# Fitting a nanobody to a four-helix bundle

How does a binder grip a surface crowded with charge? The target is a four-helix bundle copper-binding protein from Bacillaceae, and the site combines helices rich in glutamate and arginine with an N-terminal loop. Charged groups are costly to take out of water, so a nanobody has to find partners for those it covers while fitting the nonpolar atoms between them.

Target sequence: MEHVKGNAMELCFEAARFCEKTYAESLDTQNTKLIRYLRDCADLCYTCGKFCARDSEFMGALAKACADVCIKCADLCESVGTDIAKQCAEACRRCAEACRQAS

Starting nanobody: EVQLVESGGGLVQPGGSLTLSCAASGSTISLYDVAWYRQAPGKKRELVAGITFIGSTDYMDSVKGRFTISRDNAKNSVYLQMNSLRAEDTAVYYCAARRYKGYKAIDYWGQGTLVTVSS

Modelled complex:
Amino acid sequence: MEHVKGNAMELCFEAARFCEKTYAESLDTQNTKLIRYLRDCADLCYTCGKFCARDSEFMGALAKACADVCIKCADLCESVGTDIAKQCAEACRRCAEACRQAS
Amino acid sequence: EVQLVESGGGLVQPGGSLTLSCAASGSTISLYDVAWYRQAPGKKRELVAGITFIGSTDYMDSVKGRFTISRDNAKNSVYLQMNSLRAEDTAVYYCAARRYKGYKAIDYWGQGTLVTVSS
């Protein structure tokens, strides 16, 4: 059954935005693994959103990598427990699902 | 795990208004995409309106301009304001919340509330 969802471009940009917010929140912590994943996830999600916007022929290959990284990032964010990190996990999961459909 | 209870259904005359409520418990609704569905007797359940966890909304064509979905995370609730009601809006209305585990969507459903539009 259908449900409300954003389009893939929007989901990618929202995930990138929440990765940046979580990065800012995490910068002075000892959670270096999360901090590194947030940088990579944000970069991939921004690029994925751009490729969606211009119908890049390379979208499928990028989407595969983006989906994998987003799931790992979501799992790490889930363990943090702050409101921003929980939102980031939710945004990353939706982005990952959309990317899996595009790969 | 979220539990959803719809309320606000009833009998109303054509042109009237109703507000449906979807109250969540067991989890915060703020992390869910939420949608209202309706099902008339003998018909397939259809998506009426939805609101994403970040607040983006969408509506089926026949209810645009008449129905408004909103969320109030502080009250852990989602609402459907229904104006200019018509006989064809008669149905059981269901609230559904969606979250993801990995990339798999998981849906949670309320029991439904009946809306009858009759002169």

Every structure and binding effect here is a prediction model's plausible guess, and none is measured. Numbering runs sequentially along each chain and follows no antibody scheme. All edits are in the nanobody, whose binding loops are CDR1, CDR2 and CDR3. Each mutant is compared with the parent, the best design so far.

## CDR3 and CDR1

Q: What does Y103→F do in CDR3?

A: The mutant is predicted to bind far worse. Y103 lies against target A96 and R100, but with phenylalanine the model finds no convincing complex. Only the hydroxyl is removed, which suggests that it matters, although these contacts do not show why.

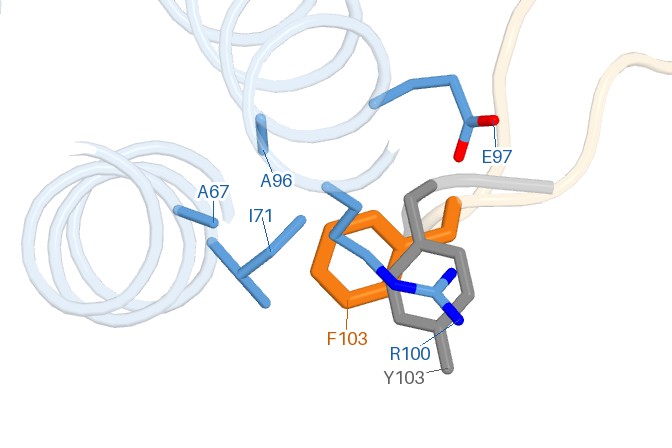
Y103→F near target A96 and R100, with the old side chain gray, the new one orange and target residues blue. Each close-up shows one of several predicted models, with close polar atoms joined by dashes; the text counts only contacts that most of the models share.

Q: How does R98→A, also in CDR3, fare?

A: By the model, it is much less likely to bind. R98 hydrogen-bonds to the backbone of target M1 and rests on target H3. The mutant cannot be placed reliably, perhaps because alanine has neither the reach nor the donor groups to hold the N-terminus.

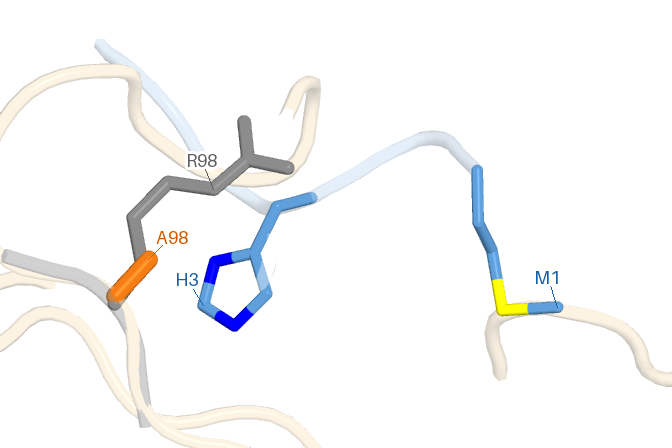
R98→A laid onto the parent's pose, with target M1 and H3.

Q: What follows from L31→Q in CDR1?

A: Predicted binding is far worse. L31 touches target K86, Q87 and E90, and makes a backbone hydrogen bond with target R94. Glutamine leaves the docking uncertain. Even polar side chains have carbon stems, and leucine probably suits those better than an amide does.

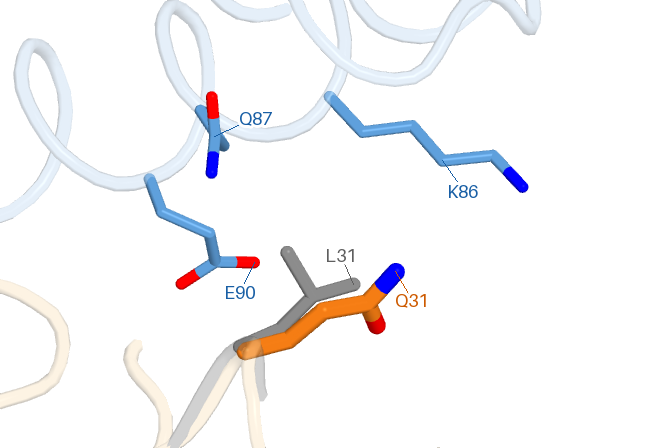
L31→Q laid onto the parent's pose, with target K86, Q87 and E90.

Q: Y100→H swaps one ring for another in CDR3. What happens?

A: Binding becomes much less likely in the model. Y100 spans target R93, R94 and E97, whereas histidine yields no dependable arrangement. Its smaller, more polar ring may cover these long side chains less well.

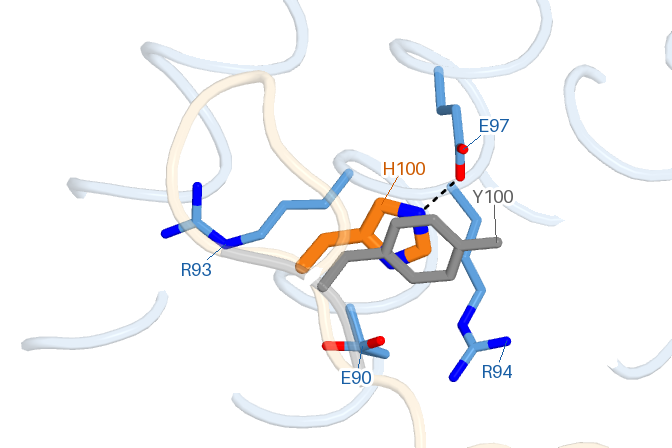
Y100→H beside target E90, R93, R94 and E97.

Q: And a negative charge at that position, Y100→E?

A: This mutant is also predicted to bind far worse, with no settled position on the target. Glutamate could in principle pair with target R93 or R94, but target E97 is close too. Together with histidine, it suggests that tyrosine's broad face is what counts.

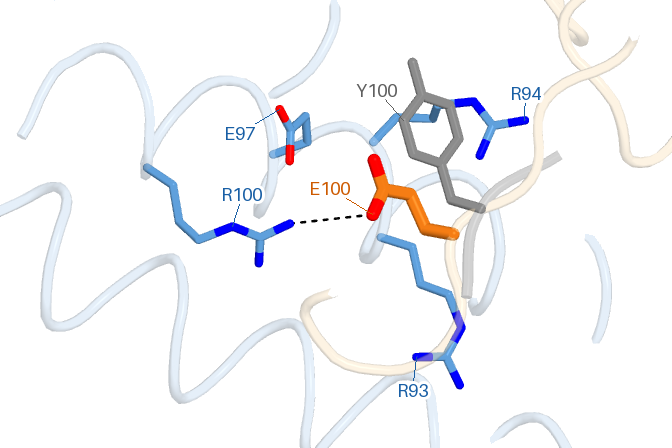
Y100→E beside target R93, R94, E97 and R100.

Q: What is the effect of G102→W in CDR3?

A: The model makes binding far less likely. G102 only grazes target I71 and R93, and tryptophan gives no trustworthy complex. There may be no room for an indole, or the loop may need glycine's backbone freedom.

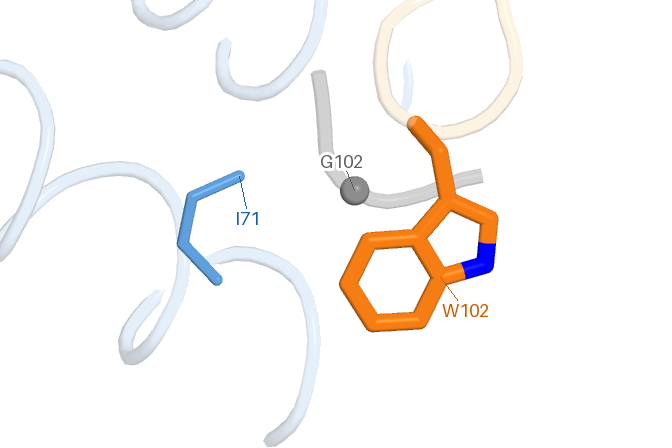
G102→W next to target I71.

Q: How does G102→V compare with the parent?

A: It is predicted to bind much worse. Glycine's light touch on target I71 and R93 again gives way to uncertain docking. Even a modest, branched side chain seems to crowd or stiffen this stretch.

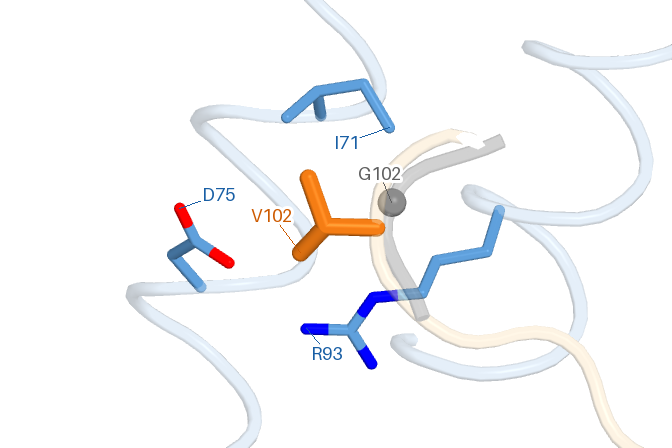
G102→V with target I71, D75 and R93.

Q: What does V34→Y do in CDR1?

A: The mutant is far less likely to bind, by the model. V34 only brushes target H3 and V4, and the tyrosine version has no reliable placement. Such faint contacts explain little, though a large ring might disturb the nanobody's own packing.

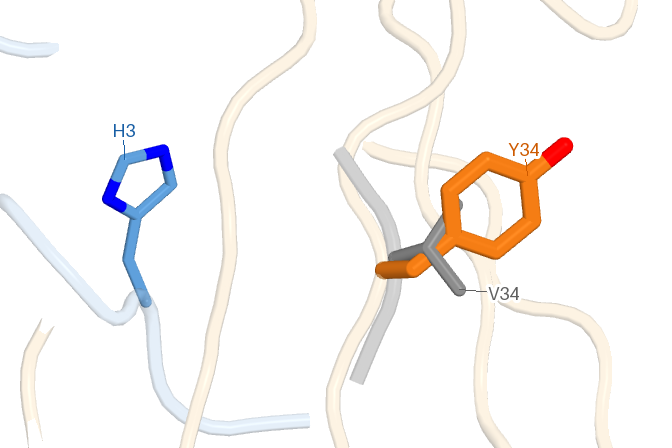
V34→Y near target H3.

## CDR2 and its CDR1 neighbours

Q: How does F53→M in CDR2 turn out?

A: It is predicted to bind worse. F53 sits against target Q87, E90, A91 and R94, while methionine leaves the complex in doubt. Both are hydrophobic, so the flat, rigid shape of the ring probably contributes.

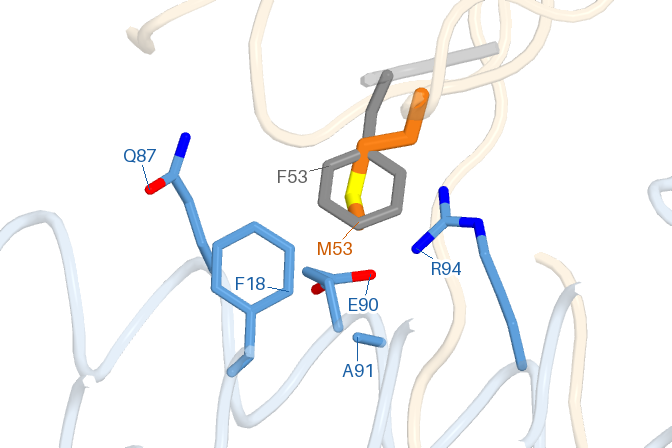
F53→M among target F18, Q87, E90, A91 and R94.

Q: What comes of D33→Y in CDR1?

A: Modelled binding is far worse. D33 forms a salt bridge with target R94, and no credible complex emerges with tyrosine. Losing the charge pair is a likely cause. The starting design is still the parent.

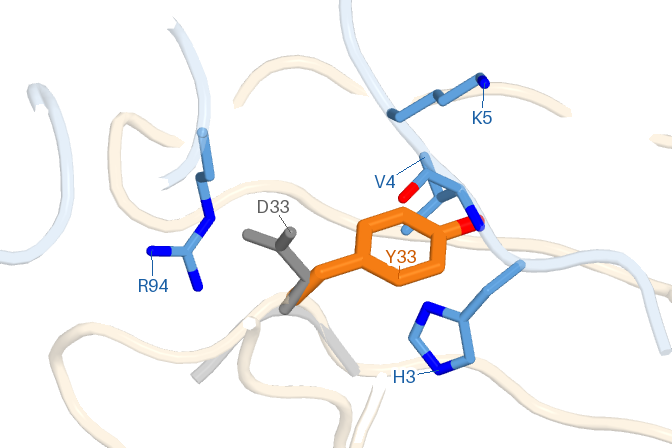
D33→Y laid onto the parent's pose, with target H3, V4, K5 and R94.

Q: What is the effect of T52→A in CDR2?

A: The mutant is predicted to bind better and becomes the parent. Threonine hardly reaches target V4, whereas alanine nestles against target V4 and K5. Binder D33 also gains target K5, binder L47 gains target E2, and binder I54 trades target F18 for L11, while binder R45 loses target M1. The smaller side chain may let the target's N-terminal loop settle closer.

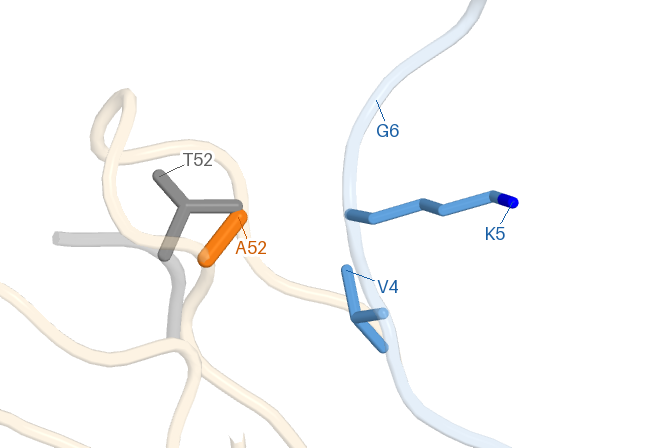
T52→A beside target V4, K5 and G6.

Q: With A52 carried forward, how does G50→H in CDR2 fare?

A: By the model, binding is much less likely. G50 skims target V4, and the histidine mutant cannot be docked with confidence. A ring here may take space that the target's loop needs.

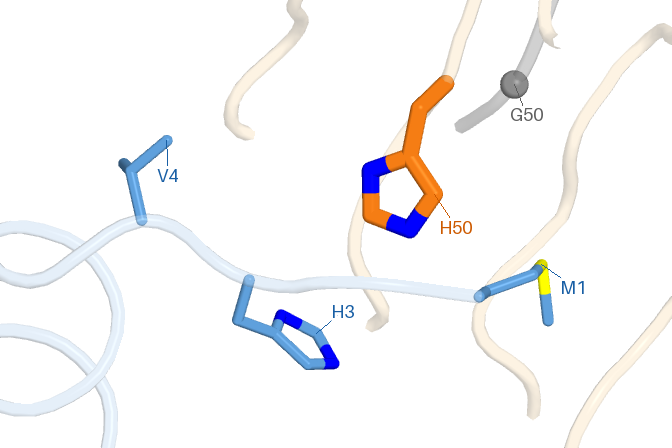
G50→H with target M1, H3 and V4.

Q: What happens with D33→T in CDR1?

A: It is predicted to bind far worse. In this parent, D33 touches target K5 as well as pairing with target R94, and threonine produces no well-defined complex. A small neutral residue fares as badly as a large one, which points to the negative charge.

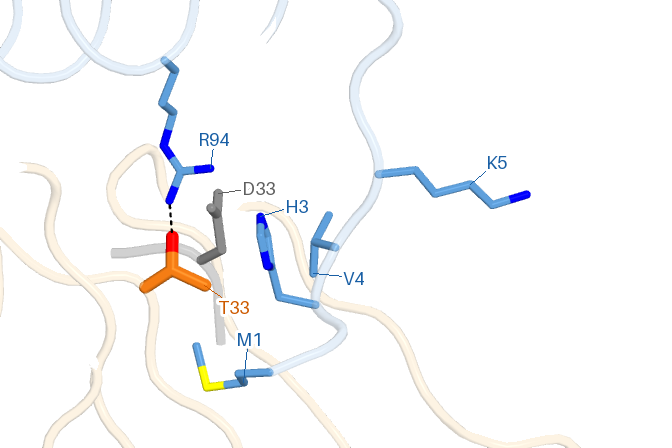
D33→T near target V4, K5 and R94.

Q: What does S30→G do in CDR1?

A: The mutant is about as likely to bind as the parent, by the model, and the edit is not kept. Neither residue touches the target steadily, which may explain the indifference. Binder L47 loses its contact with target E2 at no evident cost.

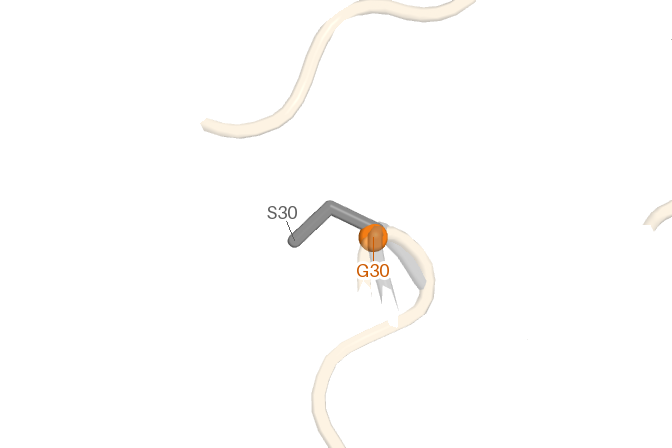
S30→G, with no target residue close enough to be drawn.

Q: How does V34→M in CDR1 turn out?

A: Predicted binding is much worse. Valine has a marginal contact with target H3, and methionine has no steady one. Binder D33 and A52 both lose target K5, and binder I54 returns from target L11 to F18. The effect looks indirect, as though a bulkier residue shifts its neighbours and undoes much of what came with A52.

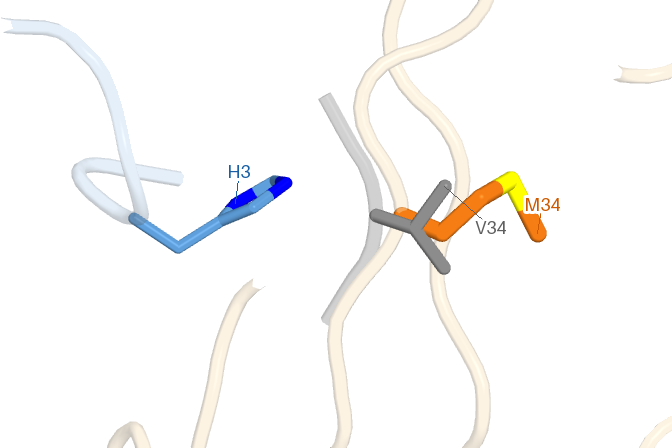
V34→M near target H3.

Q: I54→L exchanges isomers in CDR2. What results?

A: The mutant is far less likely to bind in the model. Isoleucine meets target L11 and E14, while leucine meets target E10 and E14, and binder D33 and A52 lose target K5. Moving the branch point apparently swaps a hydrophobic partner for an acidic one that suits a hydrocarbon less.

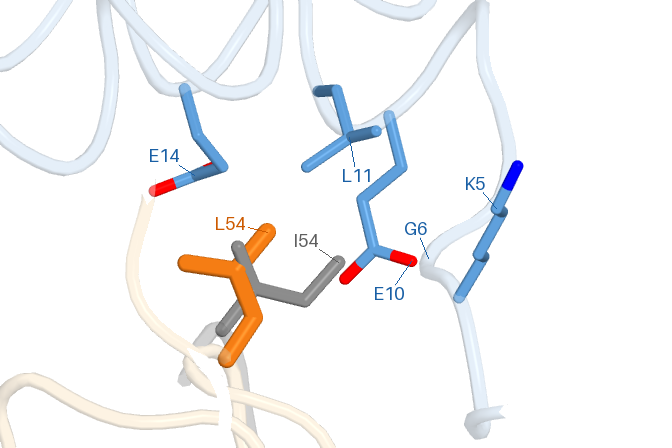
I54→L with target K5, E10, L11 and E14.

## The flanks of the site

Q: What follows from Y103→S in CDR3?

A: It is predicted to bind far worse. In this parent, Y103 covers target A67, I71, A96 and R100, but serine scarcely reaches I71 and R100. Binder D33 loses target K5, and binder A52 and D58 lose target V4. Serine offers a hydroxyl and phenylalanine a ring, so the position seems to need both together.

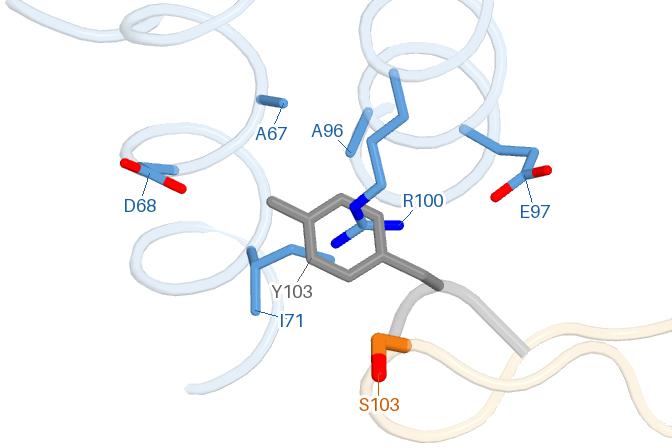
Y103→S among target A67, D68, I71, A96 and R100.

Q: What does D58→I do in CDR2?

A: The mutant is more likely to bind, by the model, and becomes the parent. Aspartate touches target V4, whereas isoleucine lies against both H3 and V4. A nonpolar side chain is plausibly a better neighbour for valine than a carboxylate is.

Nearby contacts rearrange. The hydrogen bond from binder Y37 moves from the backbone of target E2 to that of M1, binder L47 shifts from target E2 to V4, and binder R98 gives up its hydrogen bond to target M1.

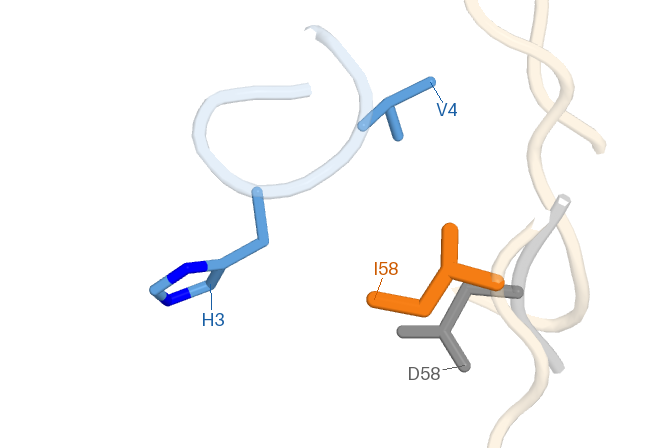
D58→I beside target H3 and V4.

Q: With A52 and I58 in place, how does G102→F in CDR3 fare?

A: It is predicted to bind much worse, so glycine stays. Glycine grazes target I71 and R93, and phenylalanine merely grazes target D75 and R93. Meanwhile binder Y100 loses target R93, binder Y103 loses target A67, and binder I54 loses target L11. As with tryptophan and valine, added bulk appears to unsettle the loop.

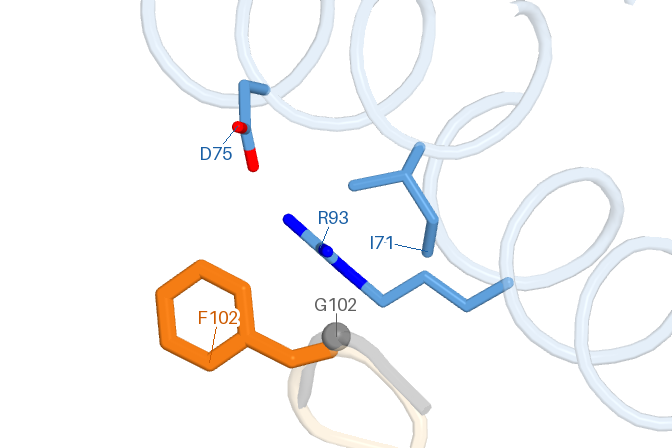
G102→F with target I71, D75 and R93.

## The whole interface

The best design carries T52→A/D58→I. It is predicted to bind far better than the start, and the model is moderately confident in its interface.

Final nanobody: EVQLVESGGGLVQPGGSLTLSCAASGSTISLYDVAWYRQAPGKKRELVAGIAFIGSTIYMDSVKGRFTISRDNAKNSVYLQMNSLRAEDTAVYYCAARRYKGYKAIDYWGQGTLVTVSS

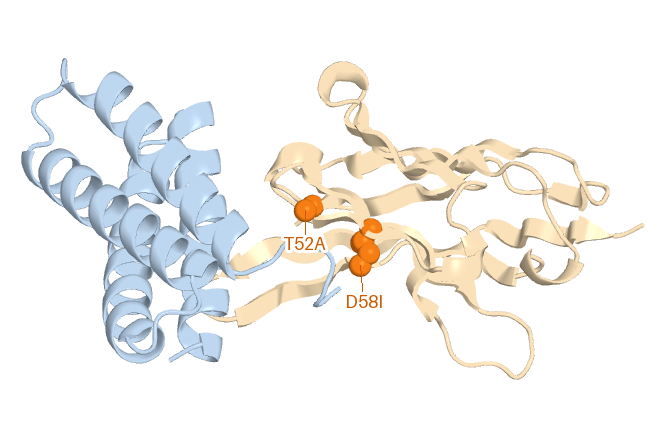
The final complex, with the target pale blue, the nanobody pale orange and the side chains of T52→A/D58→I as orange spheres.

On the target's helices, the predictions favor aromatic and aliphatic side chains laid across long polar ones. Binder F53 and Y100 both contact target R94, binder L31 covers target K86, Q87 and E90, and binder I54 reaches target L11. Tyrosine suits binder position 103, where in the final model it covers a largely nonpolar patch and hydrogen-bonds to target D68 and the backbone of target A67. Charge is favored where it has a partner, as binder D33 does in target R94. Binder R99 likewise pairs with target E78 and E90, although no mutant tests it.

Along the target's N-terminal loop, the predictions favor a small alanine at binder position 52 and a nonpolar isoleucine at 58, both against target V4. They also favor keeping binder R98, which ends up in a salt bridge with target E2. They disfavor adding bulk at binder G50, G102 or V34, neutralizing D33, and replacing the aromatic residues or I54, even with close relatives.